# Designing a minibinder for the ATP phosphoribosyltransferase regulatory subunit

Our target is the regulatory subunit of ATP phosphoribosyltransferase from Thermotoga, part of the enzyme that begins histidine biosynthesis. The site is a broad surface of helices, strands and loops, with aromatic side chains lying among charged ones.

Here is the target: MTWDYSSTGFFKRIIQNGEFPNKNGRIRLKGAMKHEDSKENHKNVCFYTPSSPLRPGGFSTGSLAVRNRTGHVEKTWPFCLFEEVDFLDFEKVISFYRKASKVGYAPFFSPAFEKMESVSGESDFFLDRKGNLYRVRSDFTKSVLNHRKKQAFTSKMKVWYADFVYRYFGEEMVAEYQLGLENIPRESLNDTFEVLEIITESVLEMFTGPLIVEIGHTKVYEDLLRTVPKDIHEKVLNLIDTKNLAEIEFLSRMKGIDLSRIEKIIEDSIYRRSPENLEGMNLPSSVKEDLLSVSSFLQRRFPSVLVEVDLTLARTIEEYSGVIFTIYDTSASKLVAAGGEYSINGEKGVGGSIFLEGKTC

And here is our starting binder, with 84 residues and three helices: MNMSPRRLLNQFRAELEMFEDIVDFVIDNDLDDDFIRAIRRYFARSIEALEDLKDDIEEDPDDEDEELLEEIQELIDEFEERRS

In silico complex, binder last:
Amino acid sequence: MTWDYSSTGFFKRIIQNGEFPNKNGRIRLKGAMKHEDSKENHKNVCFYTPSSPLRPGGFSTGSLAVRNRTGHVEKTWPFCLFEEVDFLDFEKVISFYRKASKVGYAPFFSPAFEKMESVSGESDFFLDRKGNLYRVRSDFTKSVLNHRKKQAFTSKMKVWYADFVYRYFGEEMVAEYQLGLENIPRESLNDTFEVLEIITESVLEMFTGPLIVEIGHTKVYEDLLRTVPKDIHEKVLNLIDTKNLAEIEFLSRMKGIDLSRIEKIIEDSIYRRSPENLEGMNLPSSVKEDLLSVSSFLQRRFPSVLVEVDLTLARTIEEYSGVIFTIYDTSASKLVAAGGEYSINGEKGVGGSIFLEGKTC
Amino acid sequence: MNMSPRRLLNQFRAELEMFEDIVDFVIDNDLDDDFIRAIRRYFARSIEALEDLKDDIEEDPDDEDEELLEEIQELIDEFEERRS
């Protein structure tokens, strides 16, 4: 199975144009289904949690989730161009469910689309020919939070899900099958450990590995940008995301500003990725404590997994608040899971998703 | 951008086929009341979404809509059958 790497344009659109592109996804077609090409709305980009552009083992120049494109398109199917891959093993999906259920996660399912009265939030939507508005299921975290709000539910809610999400990427609709968790409200790092444990154990069952789990922390950026002039924040963030050390150094000289802390973070994300390096880093103590605790947990629980720190990791969602992670399958050079701690509309939570084979629709 | 209702129907059909395999496996191995309730909620909400789409098309149909409306109704019937 090969990822179709189209992420360079995807990432540049996020950074240069202020748009959040569709997530790449993969779907194994089961049965004889045909694809049909149709128009897509480039400007309605849905952003889902978790999101990460990084790939294991490769230099990240702003890499995003990569979609495999190897299939034939048939007129009668909305699903597109993916080679058949036996990625949806129902025993493994059920094993995920059983792991989640054992610790109190209840199933959450939602329809692929719903009629809306008005545009709300950052969901992908479409209009029928009369202008009636429909929301497409593009983000399970938002779906769960909307359900929680509608039910006026304020106590602990833990859910697991397994279904397609639908996003536009350019003119193509991408469908991605996700297995995931939401734990709301997040009350301590133990909730983060719980989500990480279920996701990582499941990924170990589903993918060949070896696996790399990368961890980062959103508060690194809050600290780093405090002294950077606001008019260059977006440019600096783009250069961090692409790990473009040379352009950061050039910008520092051209503007006469000190970007040495940002240069160090980029250097560390390339050359000093071991959690053992954290003690010597100039980071807020709470950030170090969180990252050390999470890396120690992962290393003890999953000794076959390489845990790495990438302080440039947390750039794709403003609502992330705390620890974030991505998981890579190095044998296939692909991102297989991502997640993190978030704060959305005042609700703190933690979640994670496993990304299965997607397709262009 | 306007997404074709036919594309959405095909996606729903594909989801139903994939979902049935998972449901059959869960039922064969162990029955879980929380799972059954979540499935029933999903089918009920999916039927509601499909009925909303059908009603919108019926308010201003064109020549090609008759076949589409039949396909929507067939899918609603499939969801109803599985909800029970």

Every structure and binding outcome we discuss is computed, and none has been checked by experiment.

At the outset, helices 1 and 2 supply most of the interface. The binder's Leu8, Phe12 and Leu53 gather around target Phe113, its Phe19, Phe35 and Tyr42 around target Phe109, and its Ile22 rests on target Phe90. We compare each variant with the parent sequence, meaning the best design so far.

## R41M and D52N

Predicted affinity for the R41M and D52N variant goes down. Both positions lie in binder helix 2, where Arg41 has no steady partner and Asp52 sits against target Lys115. Neutralizing the aspartate may remove an attraction to that lysine, but the variant cannot be placed reliably on the target, and we cannot separate the two replacements. We keep the parent sequence.

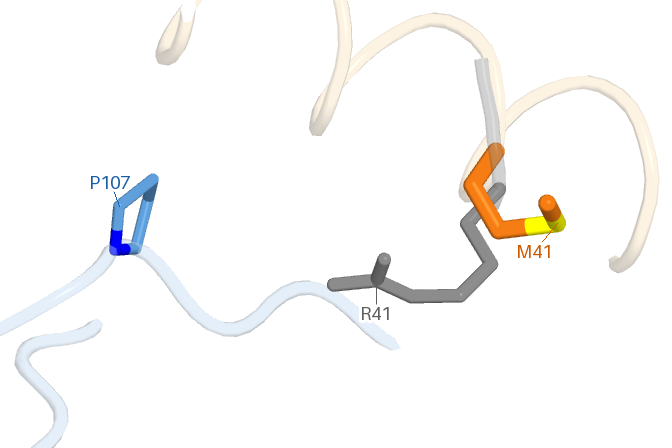
R41M is overlaid on the earlier pose near target Pro107, with the old side chain gray, the new one orange and the target blue. The close-ups each come from a single predicted structure, whose polar contacts are dashed; the text follows the consensus of the predictions, so the two can differ.

## D65Y

Carrying D65Y, the design is probably a weaker binder than the parent sequence. Asp65, in binder helix 3, forms a salt bridge with target Arg129. Tyrosine has no negative charge to offer, which could explain the loss, although the variant's pose is too uncertain to confirm it. Asp65 stays.

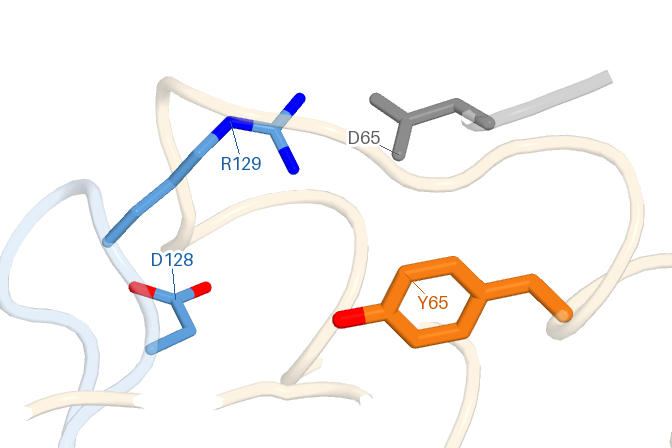
D65Y is laid onto the earlier pose beside target Asp128 and Arg129.

## E17V

The predicted effect of E17V on binding is about neutral. Glu17, in binder helix 1, has no consistent contact, and valine only grazes target Leu29. The pose shifts and binder Phe25 reaches target Phe90, but the valine itself presumably buries too little surface to matter. We do not carry it forward.

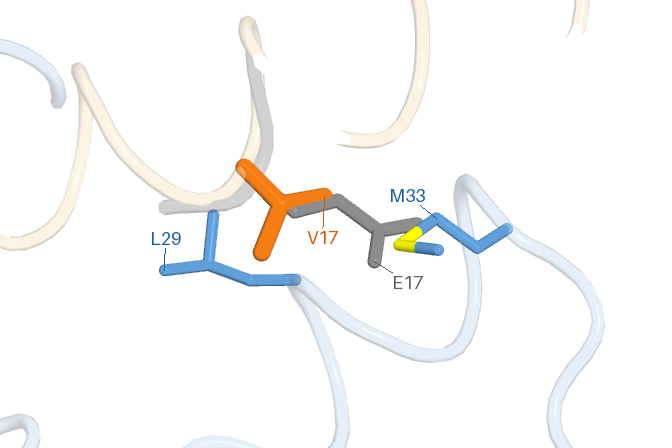
E17V appears near target Leu29 and Met33, with the old binder laid onto the new pose.

## D21L and A38L

Relative to the parent sequence, the D21L and A38L variant probably binds far worse. Asp21 in binder helix 1 lies against target Phe90, while Ala38 in helix 2 fits against target Pro107 and Phe109. Alanine lets a helix approach closely, so leucine might crowd that target loop. With no dependable pose and two replacements together, that remains a guess, and both are dropped.

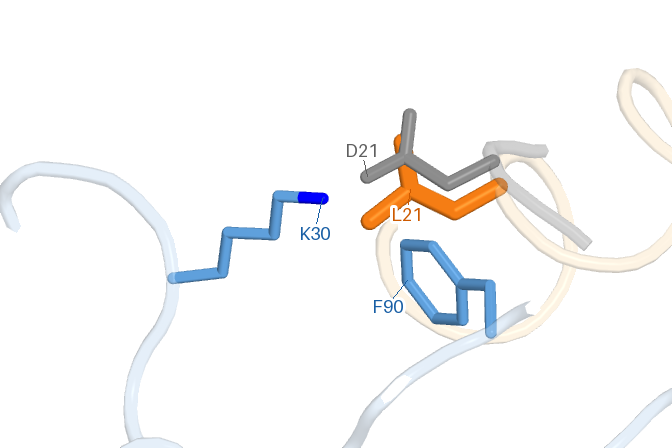
D21L is overlaid on the earlier pose with target Lys30 and Phe90.

## L8E and A14W

Predicted affinity for the L8E and A14W variant falls sharply. In binder helix 1, Leu8 nestles against target Phe113 and Phe126, and Ala14 has no regular partner. Glutamate would bring a charge into an oily patch, while tryptophan would demand much more room. Either could do harm, and no trustworthy pose emerges to tell us which. Neither is kept.

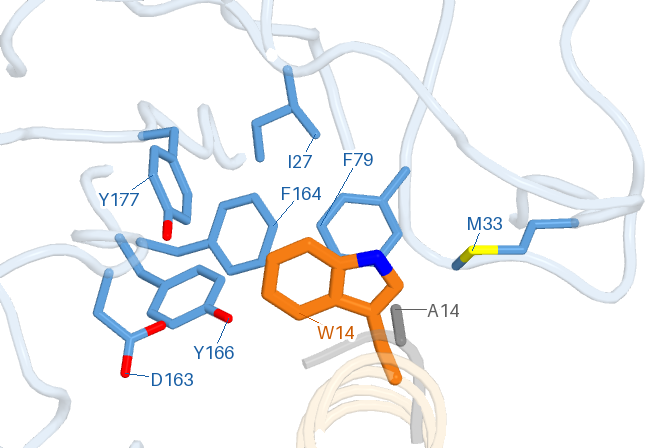
A14W is laid onto the earlier pose among target residues including Phe79, Phe164 and Tyr166.

## M18F and Y42D

With M18F and Y42D, we probably have a much weaker binder than the parent sequence. Met18 in binder helix 1 touches target Leu88 and Phe164, and Tyr42 in helix 2 covers target Phe109, Ser110 and Pro111. Aspartate trades that broad ring for a small charge, and phenylalanine is less adaptable than methionine. Both are plausible costs, but the variant's placement is unresolved. We keep the parent sequence.

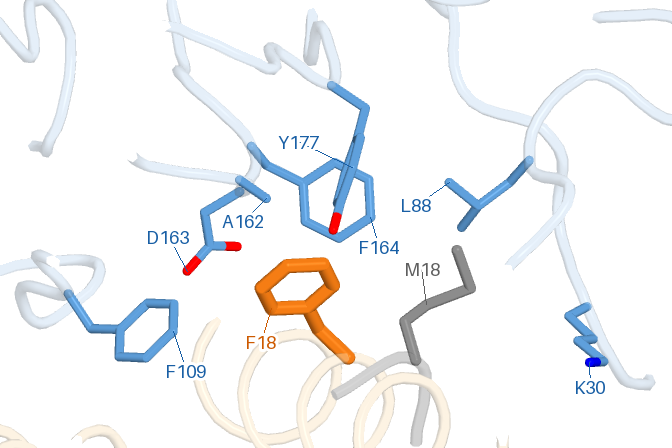
M18F is overlaid on the earlier pose near target Leu88, Phe109 and Phe164.

## Q11F

The predicted effect of Q11F on binding is detrimental. Gln11, in binder helix 1, lies against target Tyr166. An aromatic neighbor might seem to invite another ring, but phenylalanine is bulkier and gives up glutamine's capacity for hydrogen bonding. Lacking a reliable pose, we can only suspect that this position prefers something slimmer and polar. Gln11 remains.

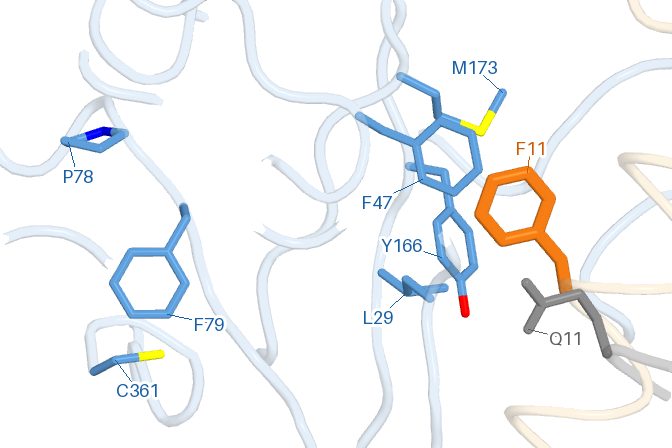
Q11F is shown with target Pro78, Phe79, Tyr166 and Met173.

## I22L

Relative to the parent sequence, I22L probably binds far better. Isoleucine at this position in binder helix 1 contacts target Phe90, whereas leucine also reaches target Tyr97 and Phe109. The two side chains are the same size, but leucine branches farther from the backbone and generally suits a helix better.

The pose shifts as well. Binder Phe25 picks up target Phe90 and Arg98, and binder Val26 meets target Tyr97. Some contacts go, including the hydrogen bond from binder Asp32 to that tyrosine, but improved hydrophobic packing appears to outweigh them. I22L joins the parent sequence.

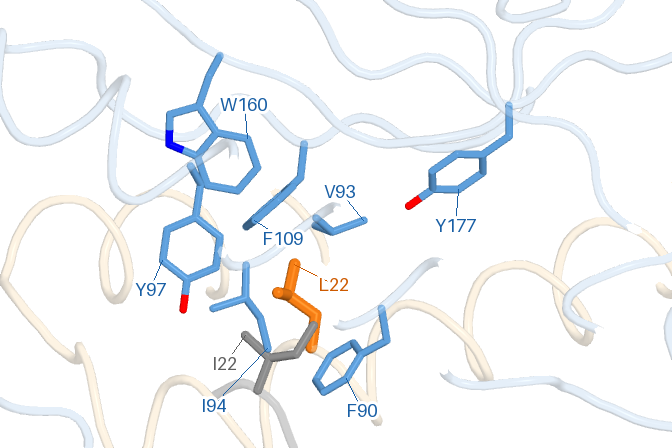
I22L is shown among target Phe90, Val93, Ile94, Tyr97 and Phe109.

## D30Q and E81D

Predicted affinity for the D30Q and E81D variant drops steeply. Asp30, in a binder loop, hydrogen bonds to target Tyr97 and forms a salt bridge with target Arg98. Glutamine keeps neither, and in the shifted pose binder Leu22, Phe25 and Val26 lose contacts with those same residues. Position 81 in binder helix 3 has no steady contact before or after. Suspicion therefore falls on D30Q, though it is not tested alone. Both are discarded.

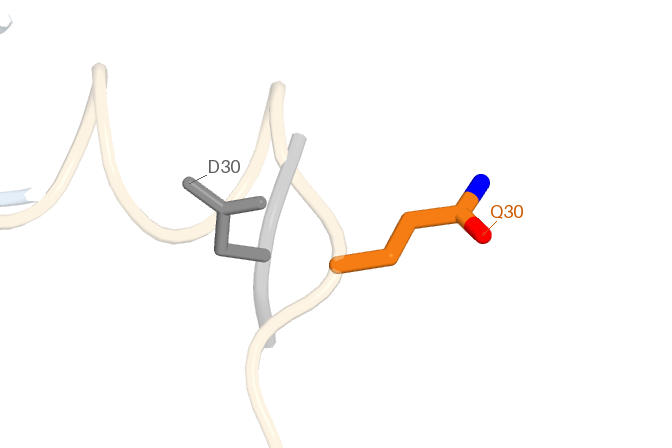
D30Q is shown with the old binder laid onto the new pose and no target residue near enough to draw.

## D21A and F25Y

Carrying D21A and F25Y, the binder is probably about as strong as the parent sequence. Both sit in helix 1, where alanine preserves the contact of Asp21 with target Phe90. Tyr25 stays against target Ile94 and Arg98, adding a hydrogen bond to the arginine but losing Phe90 as the pose moves. Gains and losses may simply cancel, and the parent sequence stands.

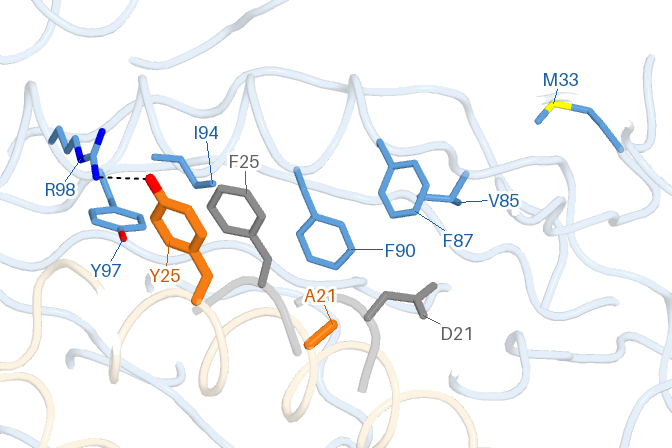
F25Y and D21A are shown with target Phe87, Phe90, Ile94 and Arg98.

## F12Q and D21A

The predicted effect of F12Q with D21A is favorable. In binder helix 1, Phe12 rests on target Pro111 and Phe113. Glutamine keeps the proline contact and exchanges the other for a hydrogen bond to the backbone of target Ala112. Binder Ala21 again touches target Phe90.

As the pose adjusts, binder Leu8, Ala14 and Leu50 gain packing against target Tyr134, Phe82 and Phe113, respectively. Binder Leu22 loses target Tyr97, and binder Asp56 loses a hydrogen bond to target Asn132 but escapes the like charge of target Asp128. It is tempting to credit Gln12, yet neither replacement is tested alone. We carry both forward.

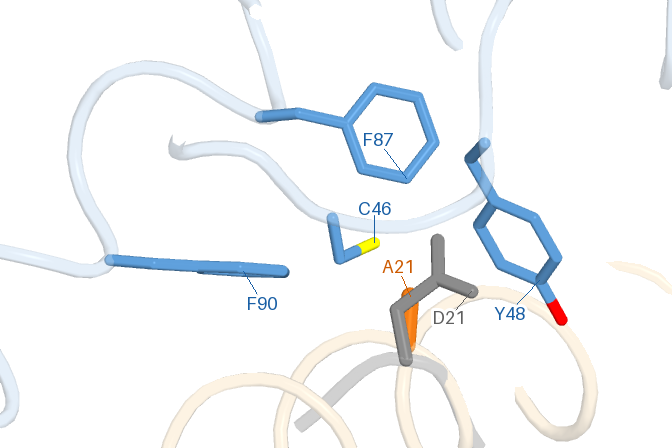
D21A appears near target Phe87 and Phe90, with the old binder laid onto the new pose.

## D32E

Relative to the parent sequence, D32E probably binds far worse. This binder loop residue only brushes target Tyr97 and Ser101, whichever acid it carries. The side chain grows by one methylene and the pose shifts, but the contacts do not explain so large a loss. We keep Asp32.

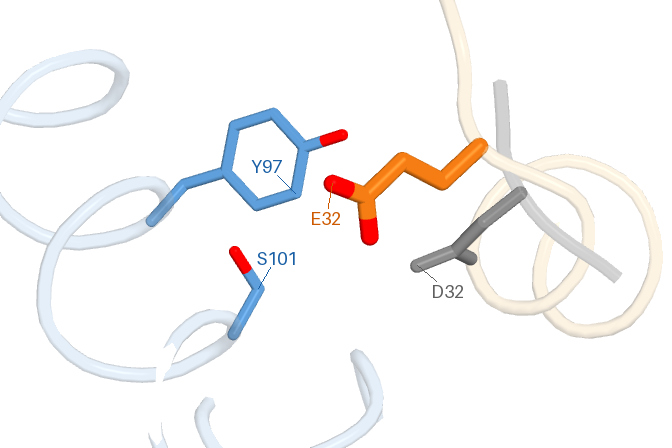
D32E is shown beside target Tyr97 and Ser101.

## N10D

Predicted affinity for the N10D variant goes down a long way. Asn10, in binder helix 1, sits against target Leu64 and Pro78 and hydrogen bonds to the backbone of target Thr76. Aspartate holds none of these contacts. It has nearly the same shape, so the likely trouble is its charge or its inability to donate a hydrogen bond. The shifted pose gains a salt bridge from binder Asp62 to target Arg129, apparently too little to compensate. Asn10 stays.

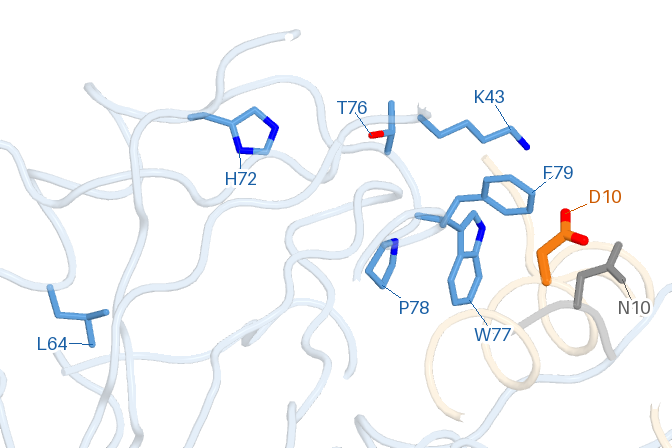
N10D is shown with target Leu64, Thr76, Trp77 and Pro78.

## P5A and F19Q

Carrying P5A and F19Q, the design is probably a weaker binder than the parent sequence. In binder helix 1, position 5 switches from target Asp128 to Phe126. Gln19 still touches target Phe109, as phenylalanine does, and adds a hydrogen bond to target Asp163. However, the binder's amino-terminal contacts rearrange, and its Gln11 loses a hydrogen bond to target Tyr166. That rearrangement or the missing ring may be responsible. Neither replacement is kept.

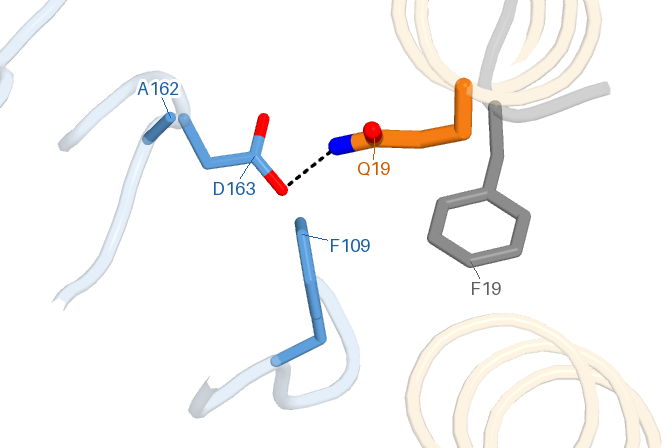
F19Q is shown with target Phe109, Ala162 and Asp163.

## The resulting design

The overall best design carries F12Q, D21A and I22L, and it is predicted to bind far better than the start, with a confidently modelled interface.

Here is its sequence: MNMSPRRLLNQQRAELEMFEALVDFVIDNDLDDDFIRAIRRYFARSIEALEDLKDDIEEDPDDEDEELLEEIQELIDEFEERRS

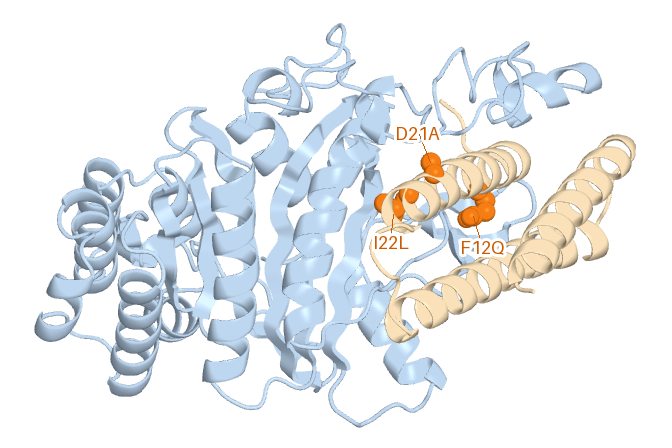
The whole complex shows the target in pale blue and the binder in pale orange, with the F12Q, D21A and I22L side chains as orange spheres.

## What this target wants from a binder

The predictions favor well-fitted hydrophobic packing along binder helices 1 and 2. The clearest case is leucine at binder position 22, which lies with Phe25 against target Phe90. In the model, binder Phe19, Phe35, Tyr42 and the small Ala38 surround target Phe109, while binder Leu8, Leu50 and Leu53 cover target Phe113.

Early in helix 1, they favor neutral amides: binder Asn10, Gln11 and Gln12 all hydrogen bond to the target's backbone, with Gln12 supported only in combination with Ala21. They also favor keeping aspartate at binder positions 32 and 65, and probably at 30.

What they discourage is a negative charge at binder position 10, an aromatic ring at 11 or 65, and a longer acid at 32. Less certainly, since these come from paired replacements, we should avoid acids at 8 and 42 and extra bulk at 14 and 38.